# Mutating a nanobody against a DUF370 domain-containing protein

The target is a DUF370 domain-containing protein from a Thermotogota bacterium.

Target sequence: MFRQFGKGVFVNLERVMGVFSVNNSIARKIRDSADFSSKVLNLTYGTQTRAIILMDSGHVVLLPEKSERIKQKIAKTVNRVQR

Starting nanobody, numbered sequentially along the chain: QVQLVESGGGLAKPGGSLRLSCVATGTISDIVSMGWYRQAPGKDRELVAEIGDDSDTKYADSVKGRFTISRDDAKNAVYLQMSDLKSEDTAVYYCNILALEYGPGRVRVINYWGQGTRVTVSS

Backbone model:
Amino acid sequence: MFRQFGKGVFVNLERVMGVFSVNNSIARKIRDSADFSSKVLNLTYGTQTRAIILMDSGHVVLLPEKSERIKQKIAKTVNRVQR
Amino acid sequence: QVQLVESGGGLAKPGGSLRLSCVATGTISDIVSMGWYRQAPGKDRELVAEIGDDSDTKYADSVKGRFTISRDDAKNAVYLQMSDLKSEDTAVYYCNILALEYGPGRVRVINYWGQGTRVTVSS
Repeated sequence: MFRQFGKGVFVNLERVMGVFSVNNSIARKIRDSADFSSKVLNLTYGTQTRAIILMDSGHVVLLPEKSERIKQKIAKTVNRVQR
Repeated sequence: QVQLVESGGGLAKPGGSLRLSCVATGTISDIVSMGWYRQAPGKDRELVAEIGDDSDTKYADSVKGRFTISRDDAKNAVYLQMSDLKSEDTAVYYCNILALEYGPGRVRVINYWGQGTRVTVSS
């Protein structure tokens, strides 16, 4: 189950373990850990990071969308598929 | 496991005020939004107010400027301050939390609902 987040960015929702605002203190710890292991996927295309997605592989996807919008998109996609 | 407990309903006069509260018991994985719906006798349930993660709010046109939604994440609580009450605000008010549950190989959408609290506005 994939959802698009911006142009050319598709995320497998079955592999998502969490979505965090960049302003959330836990997001910095997750991002630093992933960065140490070279598992950061910067998909902001040069704009400001507003949220991160934690994947079950330990990869962290950086996105320019706010976390609440990302979660709303996830919910909409899941509801469509679960019907 | 998760239970939403509403309070603050009751009888009010036109122009009066009430404050609804909703507190979640248990653990909710990842809240998308919190909100209030209402259902008057013989009518469909309608959205009254909704608040998201970054305090983005949405209100029904009929309550804009009179009602204010807020949340307290430390308490897993959502509130509805109702002012300038009108007879048309008479309804059962329901708390709703929309959440995501992540698991191995899946994600689920869960709607939690309270049992409702009655608001009666009569002259």

Every structure and every effect on binding here is a computed estimate, not a measurement.

## Y102F

The binder's Y102, in CDR3, rests against target residues V16, M17 and G18. With Y102F, would you expect a stronger or weaker binder?

Result: Stronger, by prediction, and this variant becomes the incumbent. F102 keeps those neighbors and also reaches the target's V19 and I74. Removing the hydroxyl probably lets the ring settle further into a nonpolar patch. Elsewhere, the binder's D54 gains contact with target K66 and hydrogen bonds to S67, while the binder's D30 stops leaning on K71.

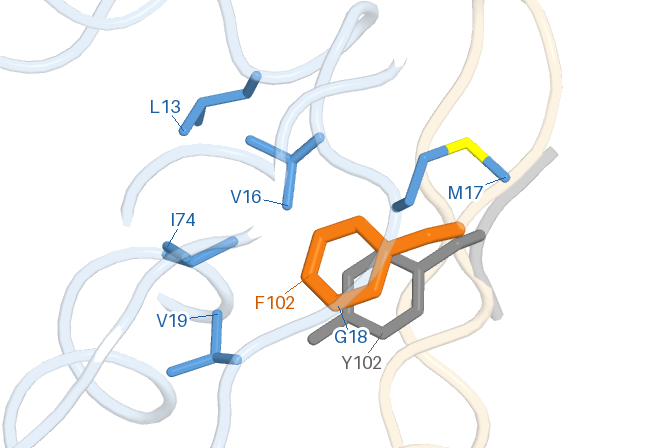
Y102F beside target V16, M17, G18, V19 and I74, with the old side chain gray, the new one orange and the target's residues blue. Throughout, dashed lines are the polar contacts of just the one model drawn; the text goes by what most predictions agree on, which may be fewer bonds.

## D54L and N111H

The binder's D54, in CDR2, hydrogen bonds to target S21 and S67 and touches K66. N111, in CDR3, has no steady partner. What happens to binding when the binder carries D54L and N111H?

Result: Predicted binding stays about level, and the incumbent remains. L54 lies against target E68 and R69. The binder's D30, V32 and D56 gain contacts with target K71, A75 and Q72, respectively, but its D30, I31 and D53 lose hydrogen bonds. The gains and losses may roughly cancel.

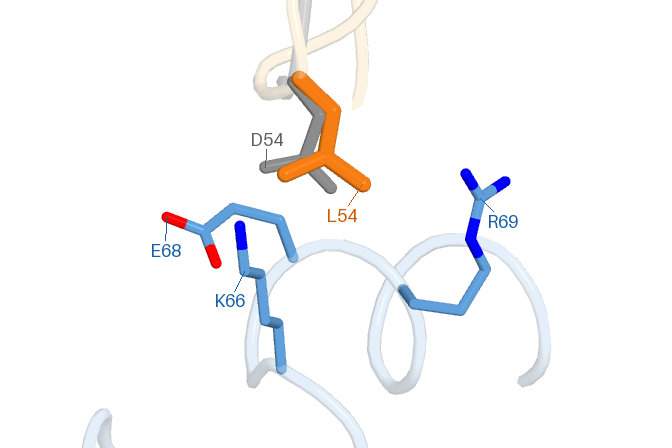
D54L near target K66, E68 and R69, with the old binder laid onto the new pose.

## L98Q and V109T

In CDR3, L98 makes no lasting contact with the target, while V109 sits against the target's helical residues A75, V78 and N79. How do L98Q and V109T change affinity?

Result: They are predicted to lower it, so neither is kept. T109 stays against A75 and V78 and hydrogen bonds to N79, which Q98 only grazes. The binder's D53 and D54 lose hydrogen bonds involving target S21 and S67. Those losses may outweigh the new bond, though this variant cannot show which mutation is responsible.

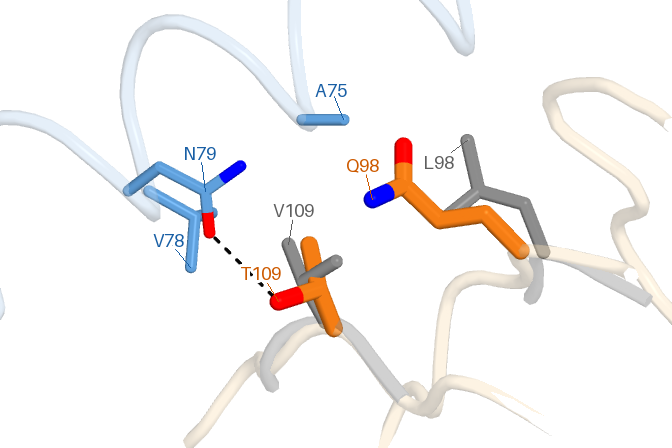
V109T and L98Q with target A75, V78 and N79.

## V109T

Now only the binder's V109 changes, at its place against target A75, V78 and N79. Threonine has valine's shape, with a hydroxyl replacing a methyl group. Could V109T tighten the binder's grip?

Result: No, it is expected to reduce binding, and the incumbent stays. T109 again touches A75 and V78 and hydrogen bonds to N79, with no changes elsewhere. In this setting, the bond may not repay the cost of taking a hydroxyl out of water and giving up nonpolar contact.

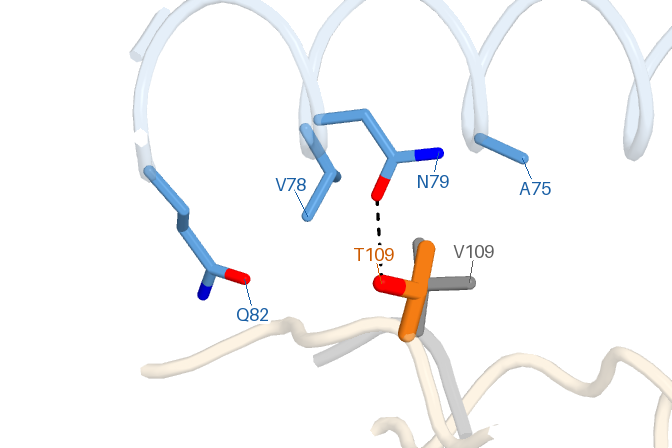
V109T with target A75, V78, N79 and Q82.

## D53H

The binder's D53, in CDR2, forms a salt bridge with target K71, hydrogen bonds to S67 and touches E68. Does D53H hurt binding?

Result: Yes, predicted binding suffers greatly, and the mutation is dropped. The variant cannot be placed reliably on the target, so its contacts are unknown. Histidine is bulkier and lacks the negative charge, so it may both crowd the site and disrupt the polar contacts this incumbent uses.

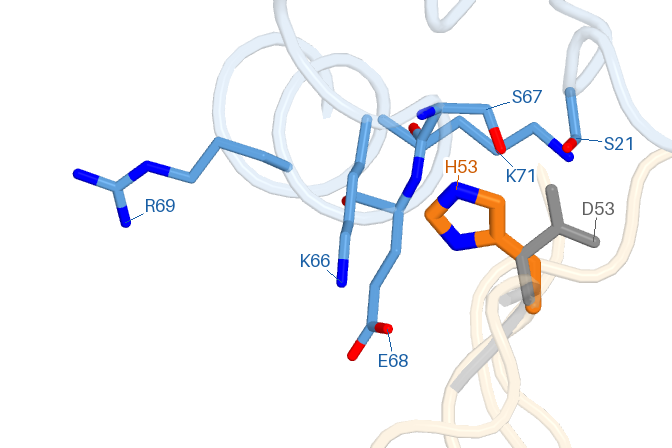
D53H laid onto the earlier design's pose, near target S67, E68 and K71.

## D30Q and R106S

The binder's D30, in CDR1, hydrogen bonds to the backbone of target V19. R106, in CDR3, only brushes target E14. Is it true that D30Q with R106S would impair recognition?

Result: True, modelled recognition is badly impaired, and both mutations are discarded. No dependable bound arrangement emerges. Each mutation removes a charge near an opposite one on the target, K71 for D30 and E14 for R106. Lost attraction is plausible, but the two effects cannot be separated.

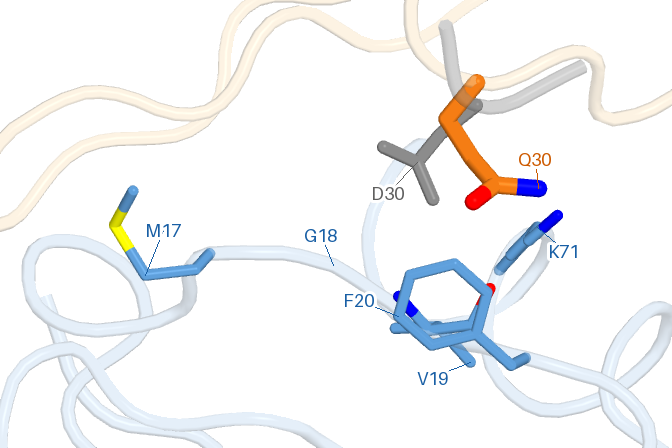
D30Q laid onto the earlier design's pose, near target G18, V19, F20 and K71.

## G103R and V109Y

In CDR3, G103 just reaches target E14, and V109 lies against A75, V78 and N79. Would G103R with V109Y make a stronger or weaker binder?

Result: Much weaker, as computed, so the incumbent holds. The complex is too uncertain to read. Tyrosine may be too large to sit against the target helix, or replacing glycine may restrict a bend that the loop needs.

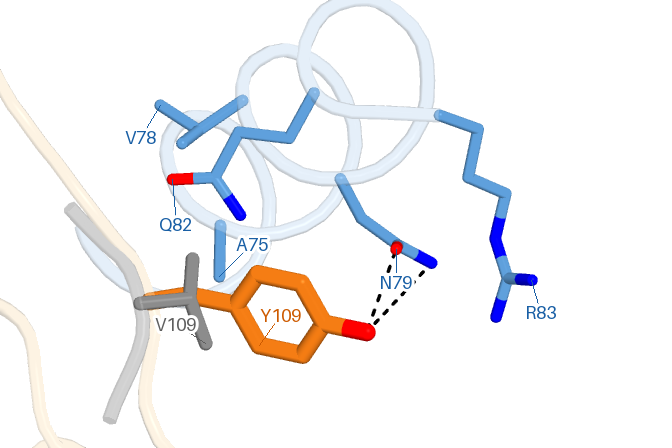
V109Y with target A75, V78, N79, Q82 and R83.

## L98Q

The binder's L98 has no steady contact with the target. What happens to binding when L98Q is the only mutation?

Result: Predicted binding deteriorates, and the variant is set aside. Q98 merely skims target A75. The binder's D30 loses its hydrogen bond to V19, and its D54 loses those to S21 and the S67 backbone. A residue with little direct contact can apparently influence how the other loops sit.

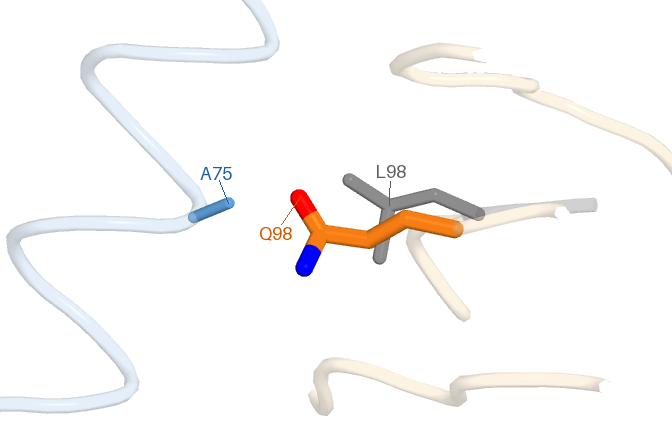
L98Q with target A75.

## D53L and L100M

The binder's D53 engages target S67, E68 and K71, while L100, in CDR3, nestles against K71, I74 and A75. How do D53L and L100M change affinity?

Result: They sharply lower predicted affinity and are not kept. There is no trustworthy placement to inspect. As with histidine, a larger side chain at 53 that cannot keep the salt bridge is a reasonable suspect. The more flexible methionine at 100 could also contribute.

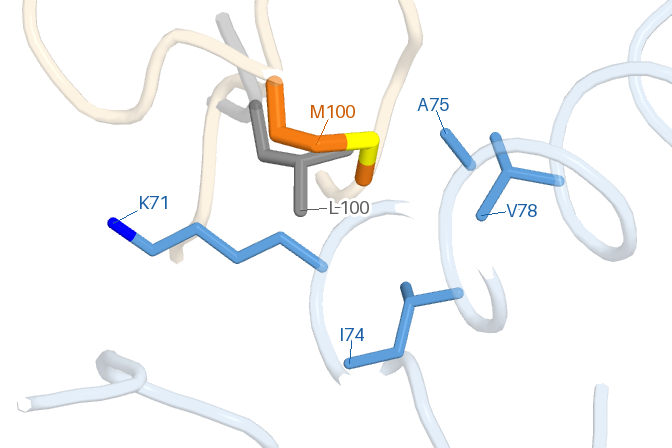
L100M with target K71, I74, A75 and V78.

## D54R and F102A

The binder's D54 contacts target S21, K66 and S67, and its F102 covers V16 through V19 and I74. Could D54R with F102A boost binding?

Result: No, binding is expected to fall steeply, and the incumbent stays. The variant finds no convincing position on the target. Alanine removes the ring that spans the nonpolar patch, while arginine brings a long, positive side chain near K66. Either could account for the loss.

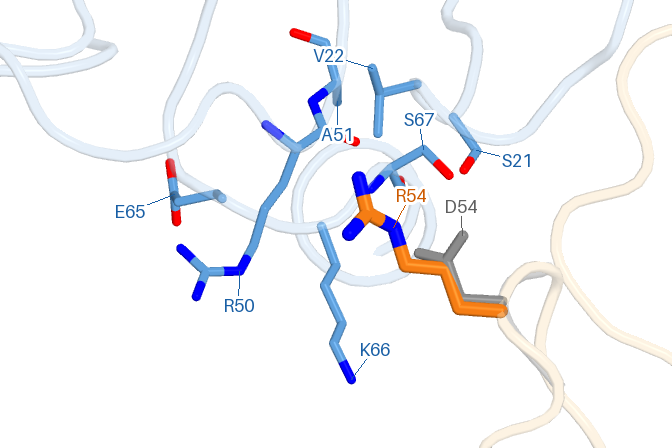
D54R laid onto the earlier design's pose, near target S21, R50, K66 and S67.

## R108Y

The binder's R108, in CDR3, makes only glancing contact with target V78 and Q82. Does R108Y hurt binding?

Result: Yes, severely in the prediction, and it is rejected. No reliable complex is found, and the old contacts do not explain so large an effect. Arginine might help maintain the shape of CDR3.

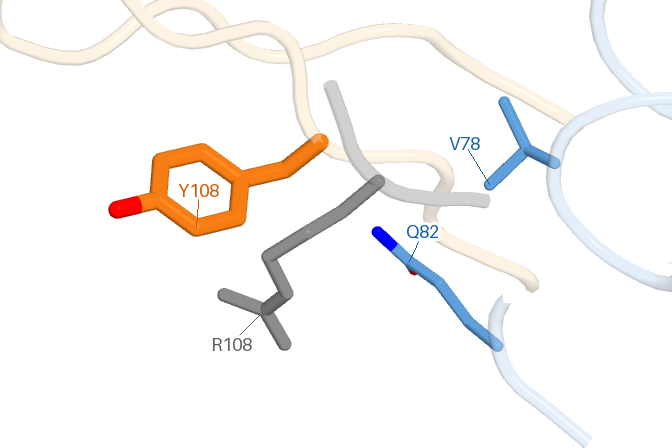
R108Y laid onto the earlier design's pose, near target V78 and Q82.

## V32Y and D54N

The binder's V32, in CDR1, sits against target K71 and Q72. Its D54 hydrogen bonds to S21 and S67 and touches K66. Suppose someone claims that V32Y with D54N would impair recognition. Is that true?

Result: True, predicted recognition is far poorer, so neither mutation is carried forward. The binding geometry is unresolved. Tyrosine may not fit where valine meets the helix, although the loss of charge at 54 cannot be excluded as a cause.

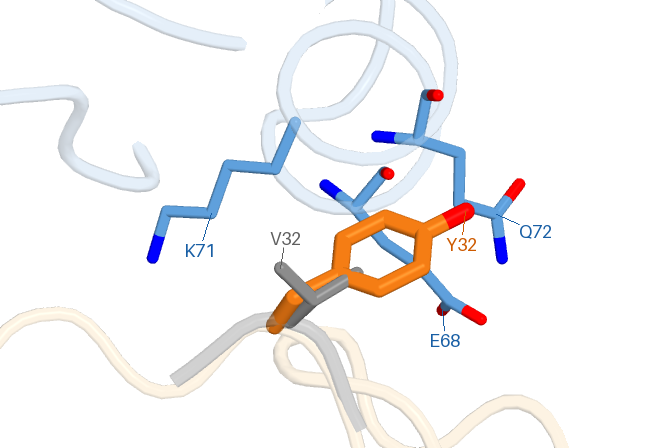
V32Y laid onto the earlier design's pose, near target E68, K71 and Q72.

## D54L and L98Q

In the incumbent, D54 still contacts target S21, K66 and S67, and L98 has no steady partner. If D54L and L98Q were made together, would you call the result a stronger or weaker binder?

Result: Stronger, as modelled. Both join Y102F in the new incumbent. L54 lies against target E68 and R69, and Q98 lightly touches N79. The binder's D30 now meets K71, its V32 reaches A75, and its D56 hydrogen bonds to Q72. Hydrogen bonds from binder D30, I31 and D53 to target V19, K71 and S67, respectively, are lost.

The same rearrangement appears with D54L and N111H, so leucine probably drives it. Yet that pair is level in the predictions, and L98Q alone is harmful. Glutamine may suit position 98 only once the binder leans more on the target helix, though its faint contact does not fully explain the gain.

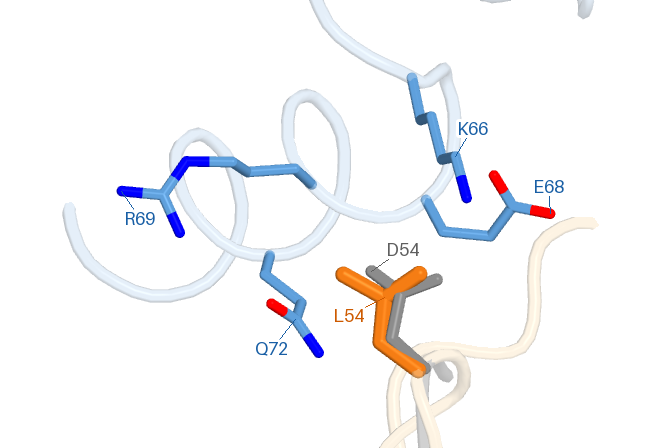
D54L near target K66, E68, R69 and Q72, with the old binder laid onto the new pose.

## L100I and R106K

The binder's L100 rests against target K71, I74 and A75. Its R106 now makes a backbone-to-backbone hydrogen bond with E14. What happens to binding with L100I and R106K?

Result: Computed binding deteriorates, and the incumbent is unchanged. Both new residues keep the same partners, and the binder's V107 even gains contact with E14, so the contacts do not explain the decline. Isoleucine branches closer to the backbone and may fit less snugly, but the lysine could equally be responsible.

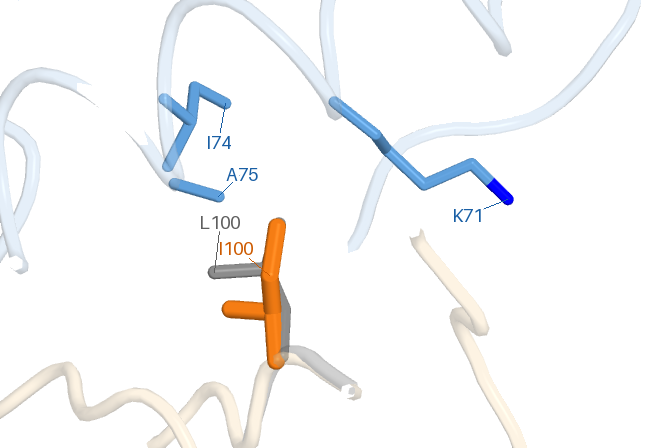
L100I with target K71, I74 and A75.

## D53S and V109T

In this incumbent, D53 only touches target E68, without its earlier salt bridge to K71. The binder's V109 lies against A75, V78 and N79, and its backbone hydrogen bonds to Q82. How do D53S and V109T change affinity?

Result: They are predicted to raise it, and the variant becomes the incumbent. S53 still touches E68. T109 keeps valine's neighbors and hydrogen bonds to both N79 and Q82.

Serine may relieve repulsion from the negative E68 without the bulk of histidine or leucine. Threonine, unfavorable in the earlier incumbent, may now have better polar partners. Neither mutation is tried alone in this background, so the credit belongs to the pair.

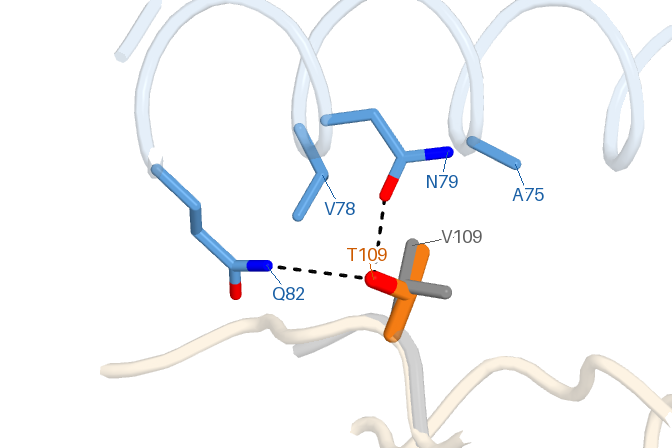
V109T beside target A75, V78, N79 and Q82.

## G105H and T109Q

The backbone of the binder's G105, in CDR3, hydrogen bonds to that of target E14. The binder's T109 sits against A75, V78 and N79 and bonds to N79 and Q82. Could G105H with T109Q strengthen the binder's hold?

Result: No, predicted binding is reduced, and neither is kept. H105 preserves the backbone bond, but Q109 loses threonine's hydrogen bonds and only grazes its neighbors. The longer, flexible glutamine probably fits the helix less closely, although a cost from histidine remains possible.

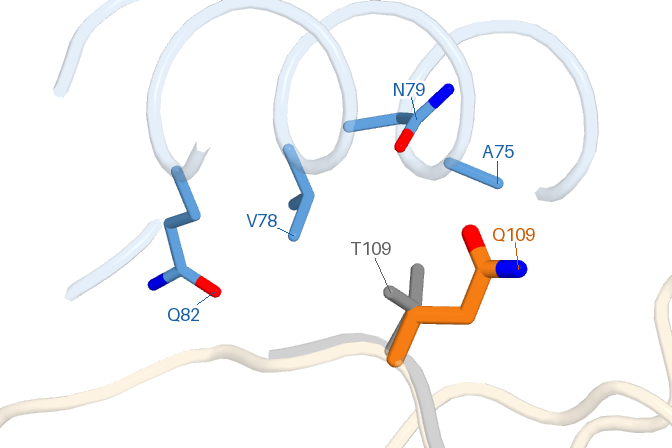
T109Q with target A75, V78, N79 and Q82.

## D53S, D54L, L98Q, Y102F and V109T together

The best design carries these five mutations. It is predicted to bind far better than the starting nanobody, with moderate confidence in the modelled interface.

Final sequence: QVQLVESGGGLAKPGGSLRLSCVATGTISDIVSMGWYRQAPGKDRELVAEIGSLSDTKYADSVKGRFTISRDDAKNAVYLQMSDLKSEDTAVYYCNIQALEFGPGRVRTINYWGQGTRVTVSS

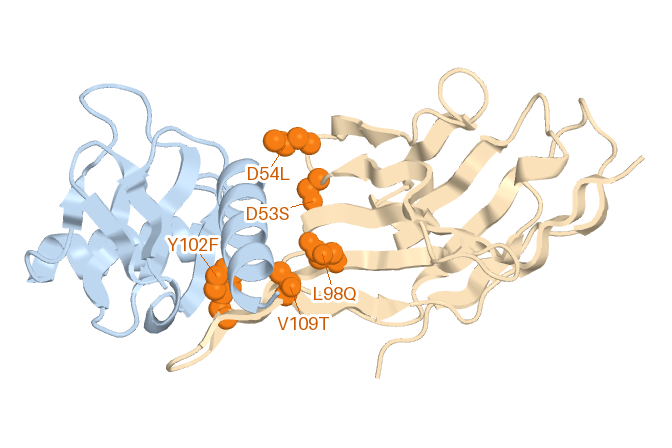
The whole final complex, with the target pale blue, the binder pale orange and the side chains that differ from the start as orange spheres.

## What this target wants from a binder

The predictions favor a nonpolar core supplied by CDR3. Phenylalanine at 102 spans the target's V16 through V19 and I74, and its replacement of tyrosine is the only improvement made by a lone mutation. Around it, the binder's L100 meets K71, I74 and A75, its P104 meets M17, and its V107 meets M1, L13 and V78. The backbones of binder G105 and R106 fasten the loop to target E14.

Along the target helix from E68 to Q82, the predictions favor mostly compact side chains and well-placed polar groups. In CDR1, D30 forms a salt bridge with target K71, and V32 fits against K71, Q72 and A75. In CDR2, a small neutral serine at 53 sits by E68, leucine at 54 covers E68 and R69, and D56 hydrogen bonds to Q72. In CDR3, Q98 bonds to N79, and the short, branched T109 bonds to N79 and Q82. These last two preferences depend on context: L98Q is favored alongside D54L, and V109T alongside D53S after that change.

The predictions disfavor variants that put bulky residues at binder positions 32, 53 or 109, strip the ring from 102, or replace D30, L100, G103 or R106, though most of that evidence comes from paired mutations. They also favor keeping R108 over tyrosine, even though it scarcely contacts the target.